# Minibinder variants against a Vibrionaceae ABC transporter ATP-binding protein

The binder covered a surface of helices, loops and short strands on this Vibrionaceae ABC transporter ATP-binding protein, where aromatic and aliphatic patches lay among charged residues. The structures and effects described here all came from a structural model and have not been verified by experiment.

Target sequence: METLIQAHQLGKSYGRYRALMGVDLHIQAGQVLGLLGHNGAGKSTLIKSLLGSHPYDGQLQVFGLDPQKHRVTIVRDLAYISDAALLPEWMTVKQIIQYMAGLHPKFDAMRAYEYLAQTDIQPKIKIAKLSKGMKVQLHLALIMSSHARVLILDEPTLGWIYCFANAFTSN

Starting binder sequence: NLKEIIEDFKRNLSKAKNLEEAKKAANEFHKEMFEKQLELKKELDDDDEELKDEIRYQQLKLHLDMFDAFQEFREAQQ

Structure prediction before any mutation:
């Protein structure tokens, strides 16, 4: 089982505010991690650490790499997918698929269309015109079409951020 | 530039009086990011993969910054 994320005593403070207080993580391919907290700053601070976007205390490896030295390589295999409620309503379904493909190198647009073919969602329709249920279907299609090794999903209804560690495939 | 997009979002969010106005600010952020992505796609149709990857990194970072600000707004509404 491949280790995708490993943190030892990962810490981060912003002045007097301690966003991460010695976090230990060991995430292997195929595992799901839910992050629950009474404040959102710790969850997003963890994600920003994975991206190498700020200095931190402790040790962190993503894909066996130091994120502060290899952030570009890591971002190729990491996908962030925001809350379904924040889907850009002015876009068509085709446009959001195009946007995701431009943002995430491992996003598989053809897979997204295959998932949507099992629904009533037409690619030319604006997201604003989708029902709540159809917006959930679109959101899931976008998630399932990301072949990144780590998927970060925001689920604000429960105050969770989920990290999916996809199993490595030989494809 | 990409910094202006997040600064515009934060400015619009500071003026939002409810969740619906905050969502409109997030929609504008996505519109500006999408338009920037299309503009850069035309300009980066050369073979500079390293620059393309750096731009993707910056876009992902800005999405996280937008998410942070939006969640702070959402929590303050409770």
């Amino acid at each position: 089982m491949e280790t995708l994320i490993q943190a030892h005593q990962l810490g981060k403070s912003y002045g007097r505010y301690r966003a991460l207080m010695g976090v230990d993580l060991h995430i292997q391919a195929g595992q799901v991690l839910g992050l629950l907290g009474h404040n959102g700053a710790g969850k997003s601070t963890l994600i920003k650490s994975l991206l190498g976007s700020h200095p931190y205390d402790g040790q962190l490896q993503v894909f066996g790499l130091d994120p502060q030295k290899h952030r570009v390589t890591i971002v190729r295999d990491l996908a962030y997918i925001s809350d379904a409620a924040l889907l850009p309503e002015w876009m068509t379904v085709k446009q959001i698929i195009q946007y995701m493909a431009g943002l995430h190198p491992k996003f598989d647009a053809m897979r997204a269309y295959e998932y949507l073919a099992q629904t009533d969602i037409q690619p030319k329709i604006k997201i604003a015109k989708l029902s709540k249920g159809m917006k959930v279907q679109l959101h899931l299609a976008l998630i399932m079409s990301s072949h990144a090794r780590v998927l970060i999903l925001d689920e604000p209804t429960l105050g969770w951020i989920y990290c999916f560690a996809n199993a490595f495939t030989s494809n | 530039n990409l910094k202006e997009i997040i600064e515009d979002f934060k400015r619009n969010l500071s003026k939002a009086k409810n969740l619906e106005e905050a969502k409109k600010a997030a929609n504008e952020f996505h519109k500006e990011m999408f338009e920037k992505q299309l503009e850069l796609k035309k300009e980066l149709d050369d073979d500079d993969e390293e620059l393309k990857d750096e731009i993707r990194y910056q876009q992902l970072k800005l999405h996280l910054d937008m998410f942070d600000a939006f969640q702070e707004f959402r929590e303050a509404q409770q």

The 78-residue binder met the target through its second and third helices. Each variant was made from, and compared with, the best design so far, called the parent sequence. Below, mutated positions belong to the binder, and the residues they touch belong to the target.

1. Phenylalanine 34 to tyrosine changed a helix 2 residue lying against the target's Trp90, Met91, Gln95 and Tyr99. The predicted binding outlook was neutral, and the parent sequence stayed. Tyr34 traded Gln95 for Pro88, suggesting that either ring suited this largely hydrophobic patch.

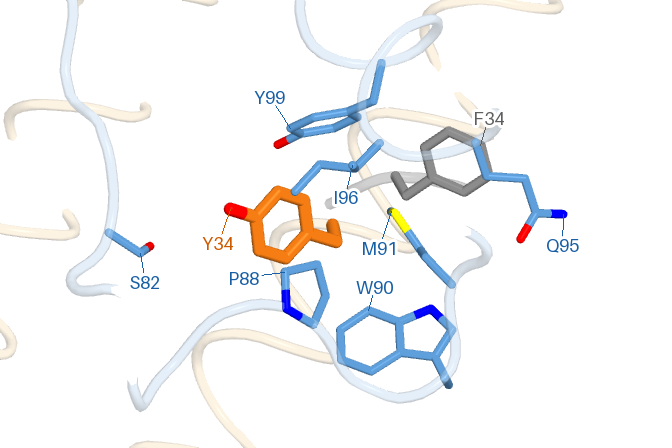
Phenylalanine 34 (gray, old) to tyrosine (orange, new), with target residues including Trp90, Met91 and Tyr99 in blue. Only one of the repeated predictions is pictured each time, with dashes for its possible hydrogen bonds; some don't hold up in repeat predictions, and the text doesn't count them.

2. Histidine 30 to phenylalanine, on helix 2, came with phenylalanine 67 to glutamine, on helix 3. His30 had touched Pro88, and Phe67 had touched Tyr80, Asp154 and Ile161. The binder's modelled hold on the target was stronger, and both mutations were kept. Phe30 reached Leu86 and Tyr99 as well as Pro88, while Gln67 retained only Asp154. Broader hydrophobic packing or a polar neighbor for that aspartate could each have helped.

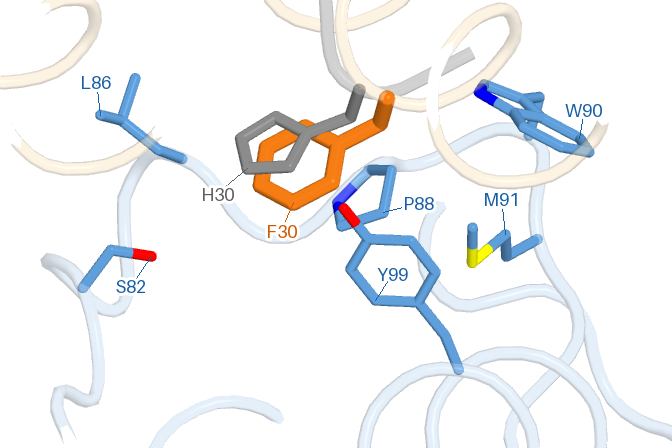
Histidine 30 to phenylalanine, near target Leu86, Pro88 and Tyr99.

3. Phenylalanine 30 to histidine was paired with leucine 64 to proline. Phe30 had contacted Leu86, Pro88 and Tyr99, while Leu64, on helix 3, had rested against Ile47, Lys48, Leu51 and Tyr80. Affinity was estimated to be far lower than that of the parent sequence, which was retained. The binder could no longer be placed reliably. Since the starting design had accommodated His30, the likelier cause was proline disrupting helix 3.

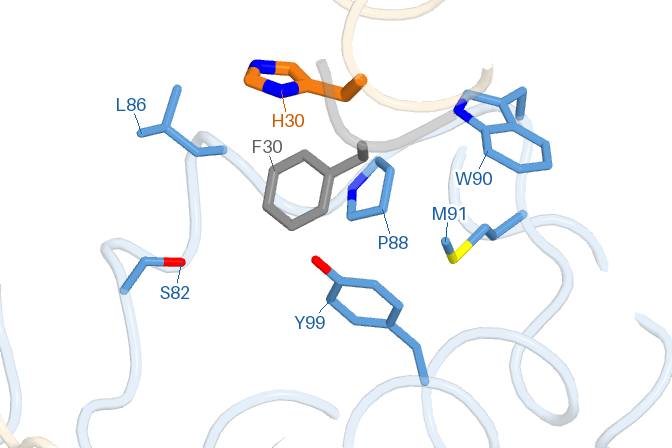
Phenylalanine 30 to histidine, with the variant laid onto the earlier pose near target Leu86, Pro88 and Tyr99.

4. Leucine 64 to valine shortened the side chain facing Ile47, Lys48, Leu51 and Tyr80. Per the model, binding moved sharply upward, and this became the parent sequence. Val64 kept the same partners, and the binder's Gln67 gained a hydrogen bond to the Asp154 backbone. Valine's compact shape may have let helix 3 seat better.

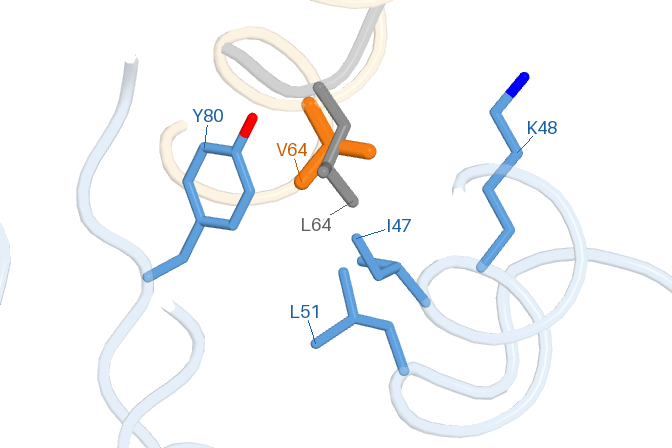
Leucine 64 to valine, among target Ile47, Lys48, Leu51 and Tyr80.

5. Asparagine 27 to isoleucine, on helix 2, accompanied aspartate 53 to methionine, on helix 3. Asn27 had hydrogen-bonded to the Glu89 backbone and, through its own backbone, to Trp90. Asp53 had touched Val72 and formed a salt bridge with Arg76. With both in place, the binder was predicted to bind more loosely, so neither was kept. Ile27 only grazed Trp90, while Met53 lay against Val72, Val75, Arg76 and Pro105. The added packing apparently did not repay the lost polar bonds.

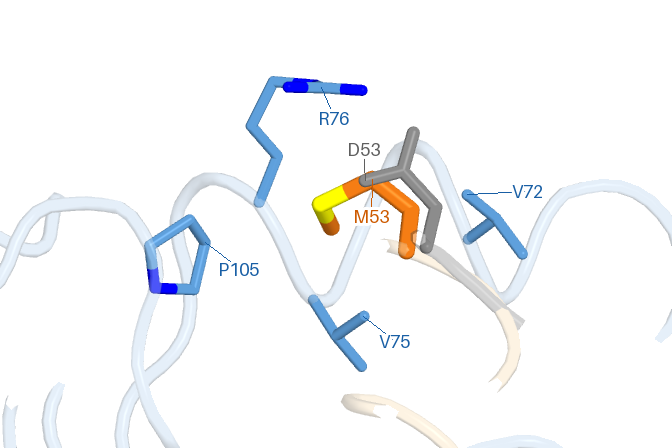
Aspartate 53 to methionine, beside target Val72, Val75, Arg76 and Pro105.

6. Valine 64 to lysine was combined with glutamine 67 to histidine. Val64 had occupied the patch around Ile47 and Leu51, and Gln67 had contacted Ser82 and Asp154. The computed binding outlook was neutral, leaving the parent sequence in place. Lys64 kept valine's partners, reached Ser44 and formed a salt bridge with Asp154, to which His67 also hydrogen-bonded. These bonds may have offset the cost of fitting a long, charged side chain there.

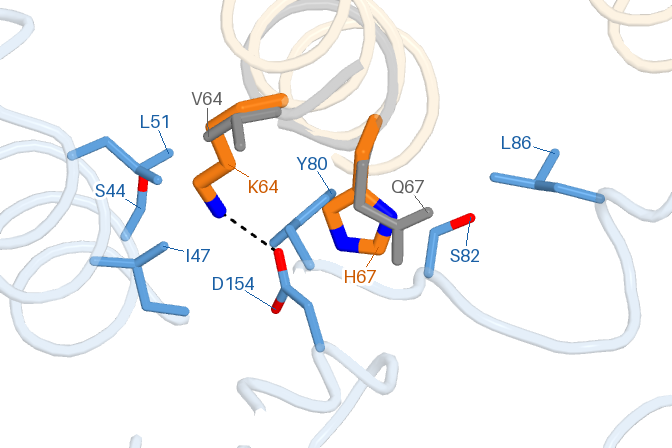
Valine 64 to lysine and glutamine 67 to histidine, near target Ser44, Tyr80, Ser82 and Asp154.

7. Tyrosine 57 to histidine and glutamine 67 to valine both altered helix 3. Tyr57 had lain against Leu51, Arg71 and Val75 and bonded to the Leu51 backbone, as Gln67 had to that of Asp154. The binder's predicted hold was weaker, and the variant was dropped. The pose shifted, with His57 meeting Val72 and Arg76, Val67 finding no lasting partner, and the binder's Glu54 losing its salt bridge to Arg71. The two lost backbone bonds had probably helped position the helix.

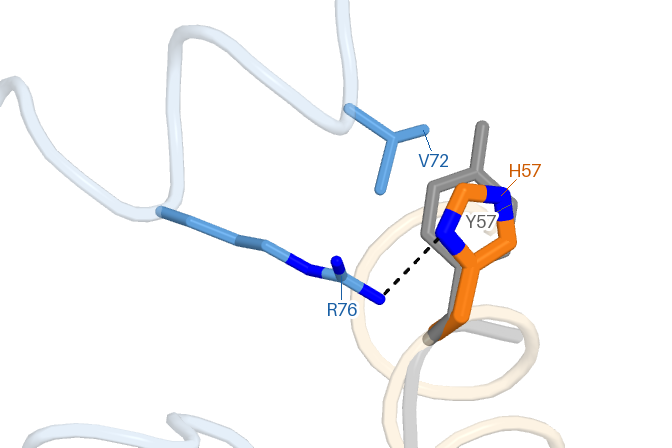
Tyrosine 57 to histidine, with the old binder laid onto the new pose beside target Val72 and Arg76.

8. Lysine 31 to methionine and methionine 33 to isoleucine changed helix 2 residues resting on Trp90 and Tyr99, respectively. Affinity was estimated to be close to that of the parent sequence, which stayed. Each replacement met the same ring as before, suggesting that more than one kind of carbon chain could serve.

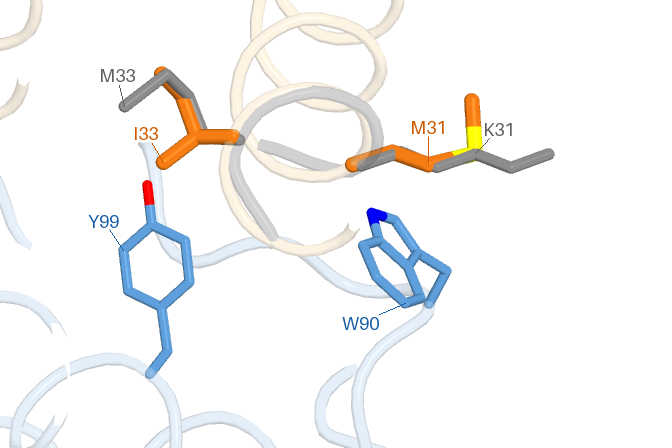
Lysine 31 to methionine and methionine 33 to isoleucine, by target Trp90 and Tyr99.

9. Glutamine 59 to tryptophan joined valine 64 to leucine on helix 3. Gln59 had only brushed Gly102 and Leu103, whereas Val64 had sat against Ile47, Lys48, Leu51 and Tyr80. Modelled binding moved steeply downward, and both mutations were discarded. Trp59 leaned on Leu103, Leu64 missed Lys48, and the binder's Gln67 and Gln71 lost their bonds to the target backbone. This fitted the earlier preference for valine over leucine, although tryptophan's bulk may have contributed.

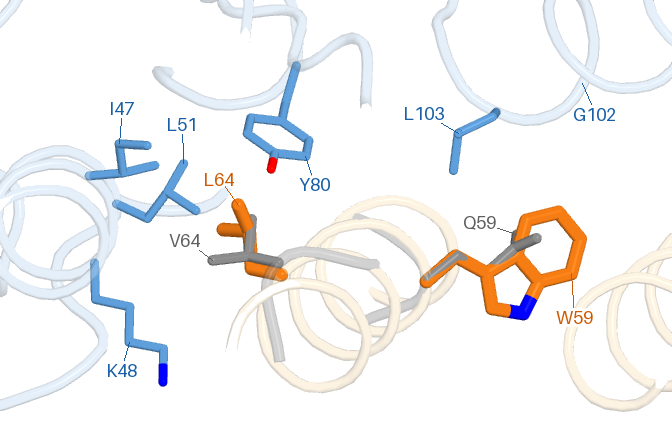
Valine 64 to leucine and glutamine 59 to tryptophan, near target Ile47, Leu51, Tyr80 and Leu103.

10. Alanine 26 to aspartate, on helix 2, came with arginine 74 to asparagine, late in helix 3. Ala26 had skimmed Leu86, while Arg74 had formed a salt bridge with Asp83 and touched Pro156. The resulting binder was predicted to bind far more loosely and was set aside. Asp26 still hardly reached Leu86, and Asn74 made no stable contact. Both the lost salt bridge and a new charge near leucine were plausible costs.

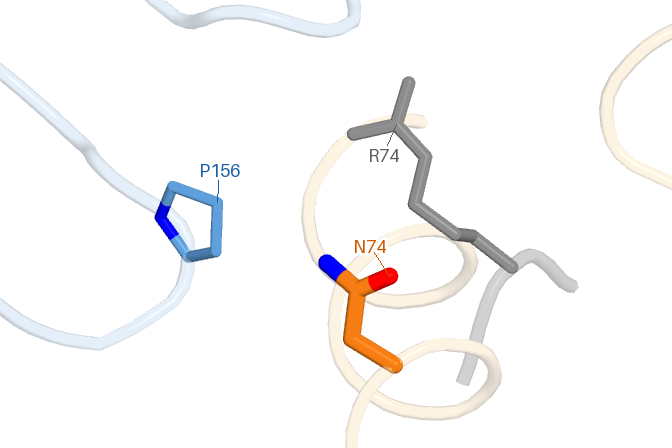
Arginine 74 to asparagine, with the old binder laid onto the new pose near target Pro156.

11. Methionine 33 to isoleucine was paired with arginine 74 to methionine. Met33 had contacted Tyr99, and Arg74 had engaged Asp83 and Pro156. The predicted binding outlook was negative, so the parent sequence remained. Ile33 still met Tyr99, but Met74 held neither of arginine's partners. Because Ile33 had been tolerated in variant 8, losing arginine was the likelier cause.

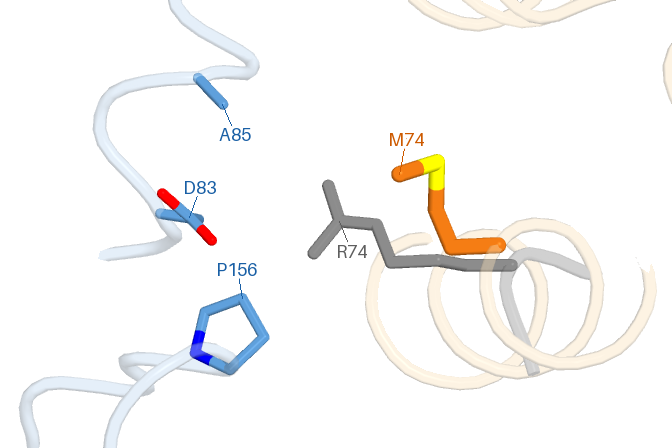
Arginine 74 to methionine, near target Asp83, Ala85 and Pro156.

12. Asparagine 27 to aspartate accompanied glutamine 59 to methionine. Asn27 had bonded to Trp90 and the Glu89 backbone, and Gln59 had lightly touched Gly102 and Leu103. The binder's computed hold was stronger, and both mutations were carried forward. Asp27 kept Trp90 but lost the Glu89 bond, while Met59 only grazed Tyr99 and Leu103. These contacts did not explain the gain, though elsewhere the binder's Lys23 and Gln67 newly reached Leu86, and Lys23 bonded to the Leu87 backbone.

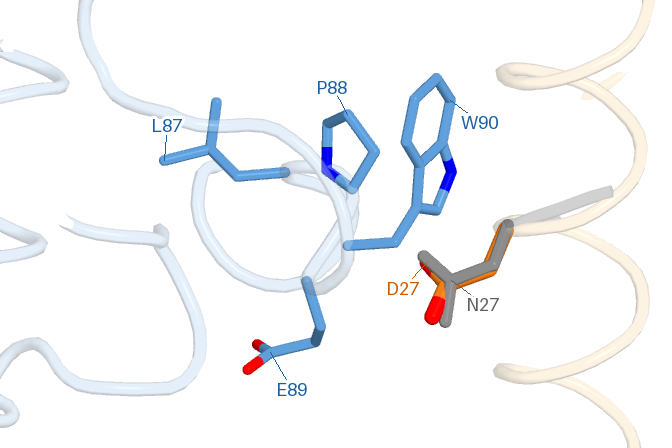
Asparagine 27 to aspartate, beside target Leu87, Pro88, Glu89 and Trp90.

13. Glutamine 37 to leucine replaced a helix 2 residue that had touched Tyr99 and Gly102 and hydrogen-bonded to the Tyr99 backbone. Estimated affinity was about that of the parent sequence, and the mutation was not kept. Leu37 gave up the bond but added Leu103, apparently an even exchange for hydrophobic packing.

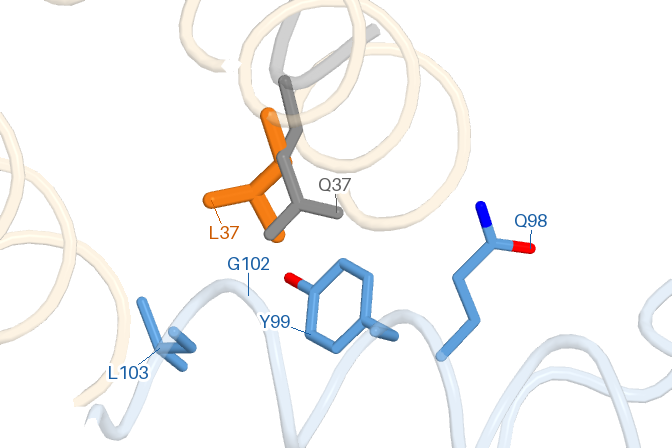
Glutamine 37 to leucine, near target Tyr99, Gly102 and Leu103.

14. Phenylalanine 30 to histidine was combined with leucine 60 to isoleucine. Phe30 had rested on Pro88 and Tyr99, and Leu60, in helix 3, on Leu103 and His104. Per the model, binding moved neither clearly up nor down, and the parent sequence stood. His30 kept both partners, while Ile60 left Leu103 for Leu51 and Val75 and retained His104. This hydrophobic patch seemed to accept either branched side chain.

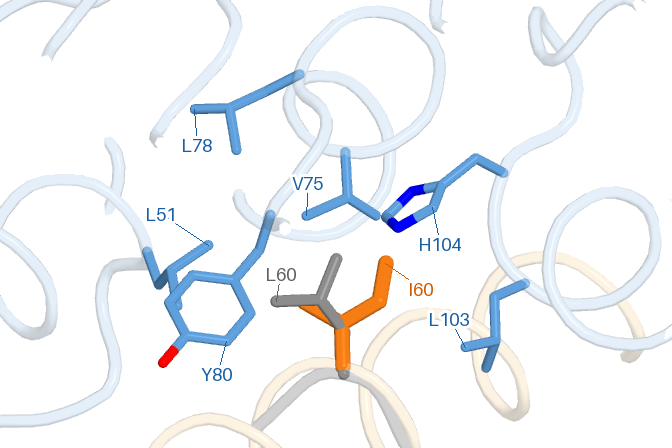
Leucine 60 to isoleucine, among target Leu51, Val75, Leu103 and His104.

15. Phenylalanine 30 to histidine came with glutamine 67 to phenylalanine. Phe30 had contacted Pro88 and Tyr99. Gln67 had touched Ser82 and Leu86 and hydrogen-bonded to Tyr80 and the backbones of Asp83 and Asp154. With these mutations the binder was expected to bind much more loosely, and they were rejected. His30 kept its partners, whereas Phe67 lay against Tyr80, Ser82 and Leu86 without hydrogen bonds. As His30 had been tolerated in variant 14, the lost glutamine bonds probably mattered most.

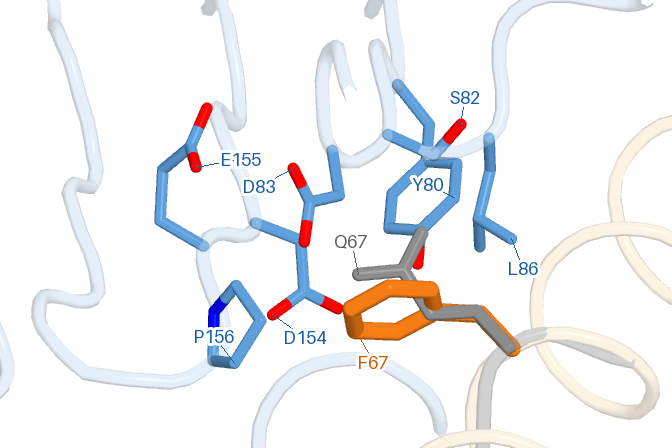
Glutamine 67 to phenylalanine, among target Tyr80, Ser82, Asp83, Leu86 and Asp154.

The best design overall was variant 12, which carried Asp27, Phe30, Met59, Val64 and Gln67 and was predicted to bind far better than the starting binder.

Final binder sequence: NLKEIIEDFKRNLSKAKNLEEAKKAADEFFKEMFEKQLELKKELDDDDEELKDEIRYQMLKLHVDMQDAFQEFREAQQ

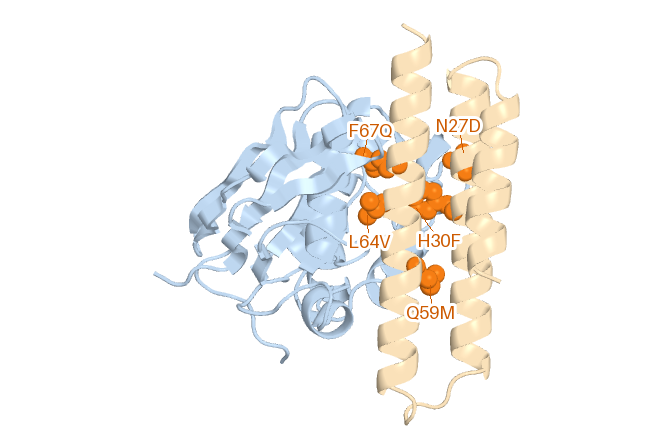
The final complex, with the target pale blue, the binder pale orange and side chains that differ from the start as orange spheres.

Against this target, the predictions favored a binder whose helix 3 carried a compact valine at 64 for the Ile47 and Leu51 patch, a hydrogen-bonding side chain at 67 near Asp154, and arginine at 74 opposite Asp83. They also favored keeping the binder's Tyr57 and Asp53, although those were changed only alongside other positions. On helix 2, rings at 30 and 34 covered the target's Pro88, Trp90 and Tyr99, and aspartate at 27 was favored jointly with methionine at 59 on helix 3. Binder positions 31, 33, 37 and 60 appeared to accept hydrophobic alternatives without gain. The predictions disfavored variants with proline or leucine at 64, a hydrophobic residue at 67, or no arginine at 74.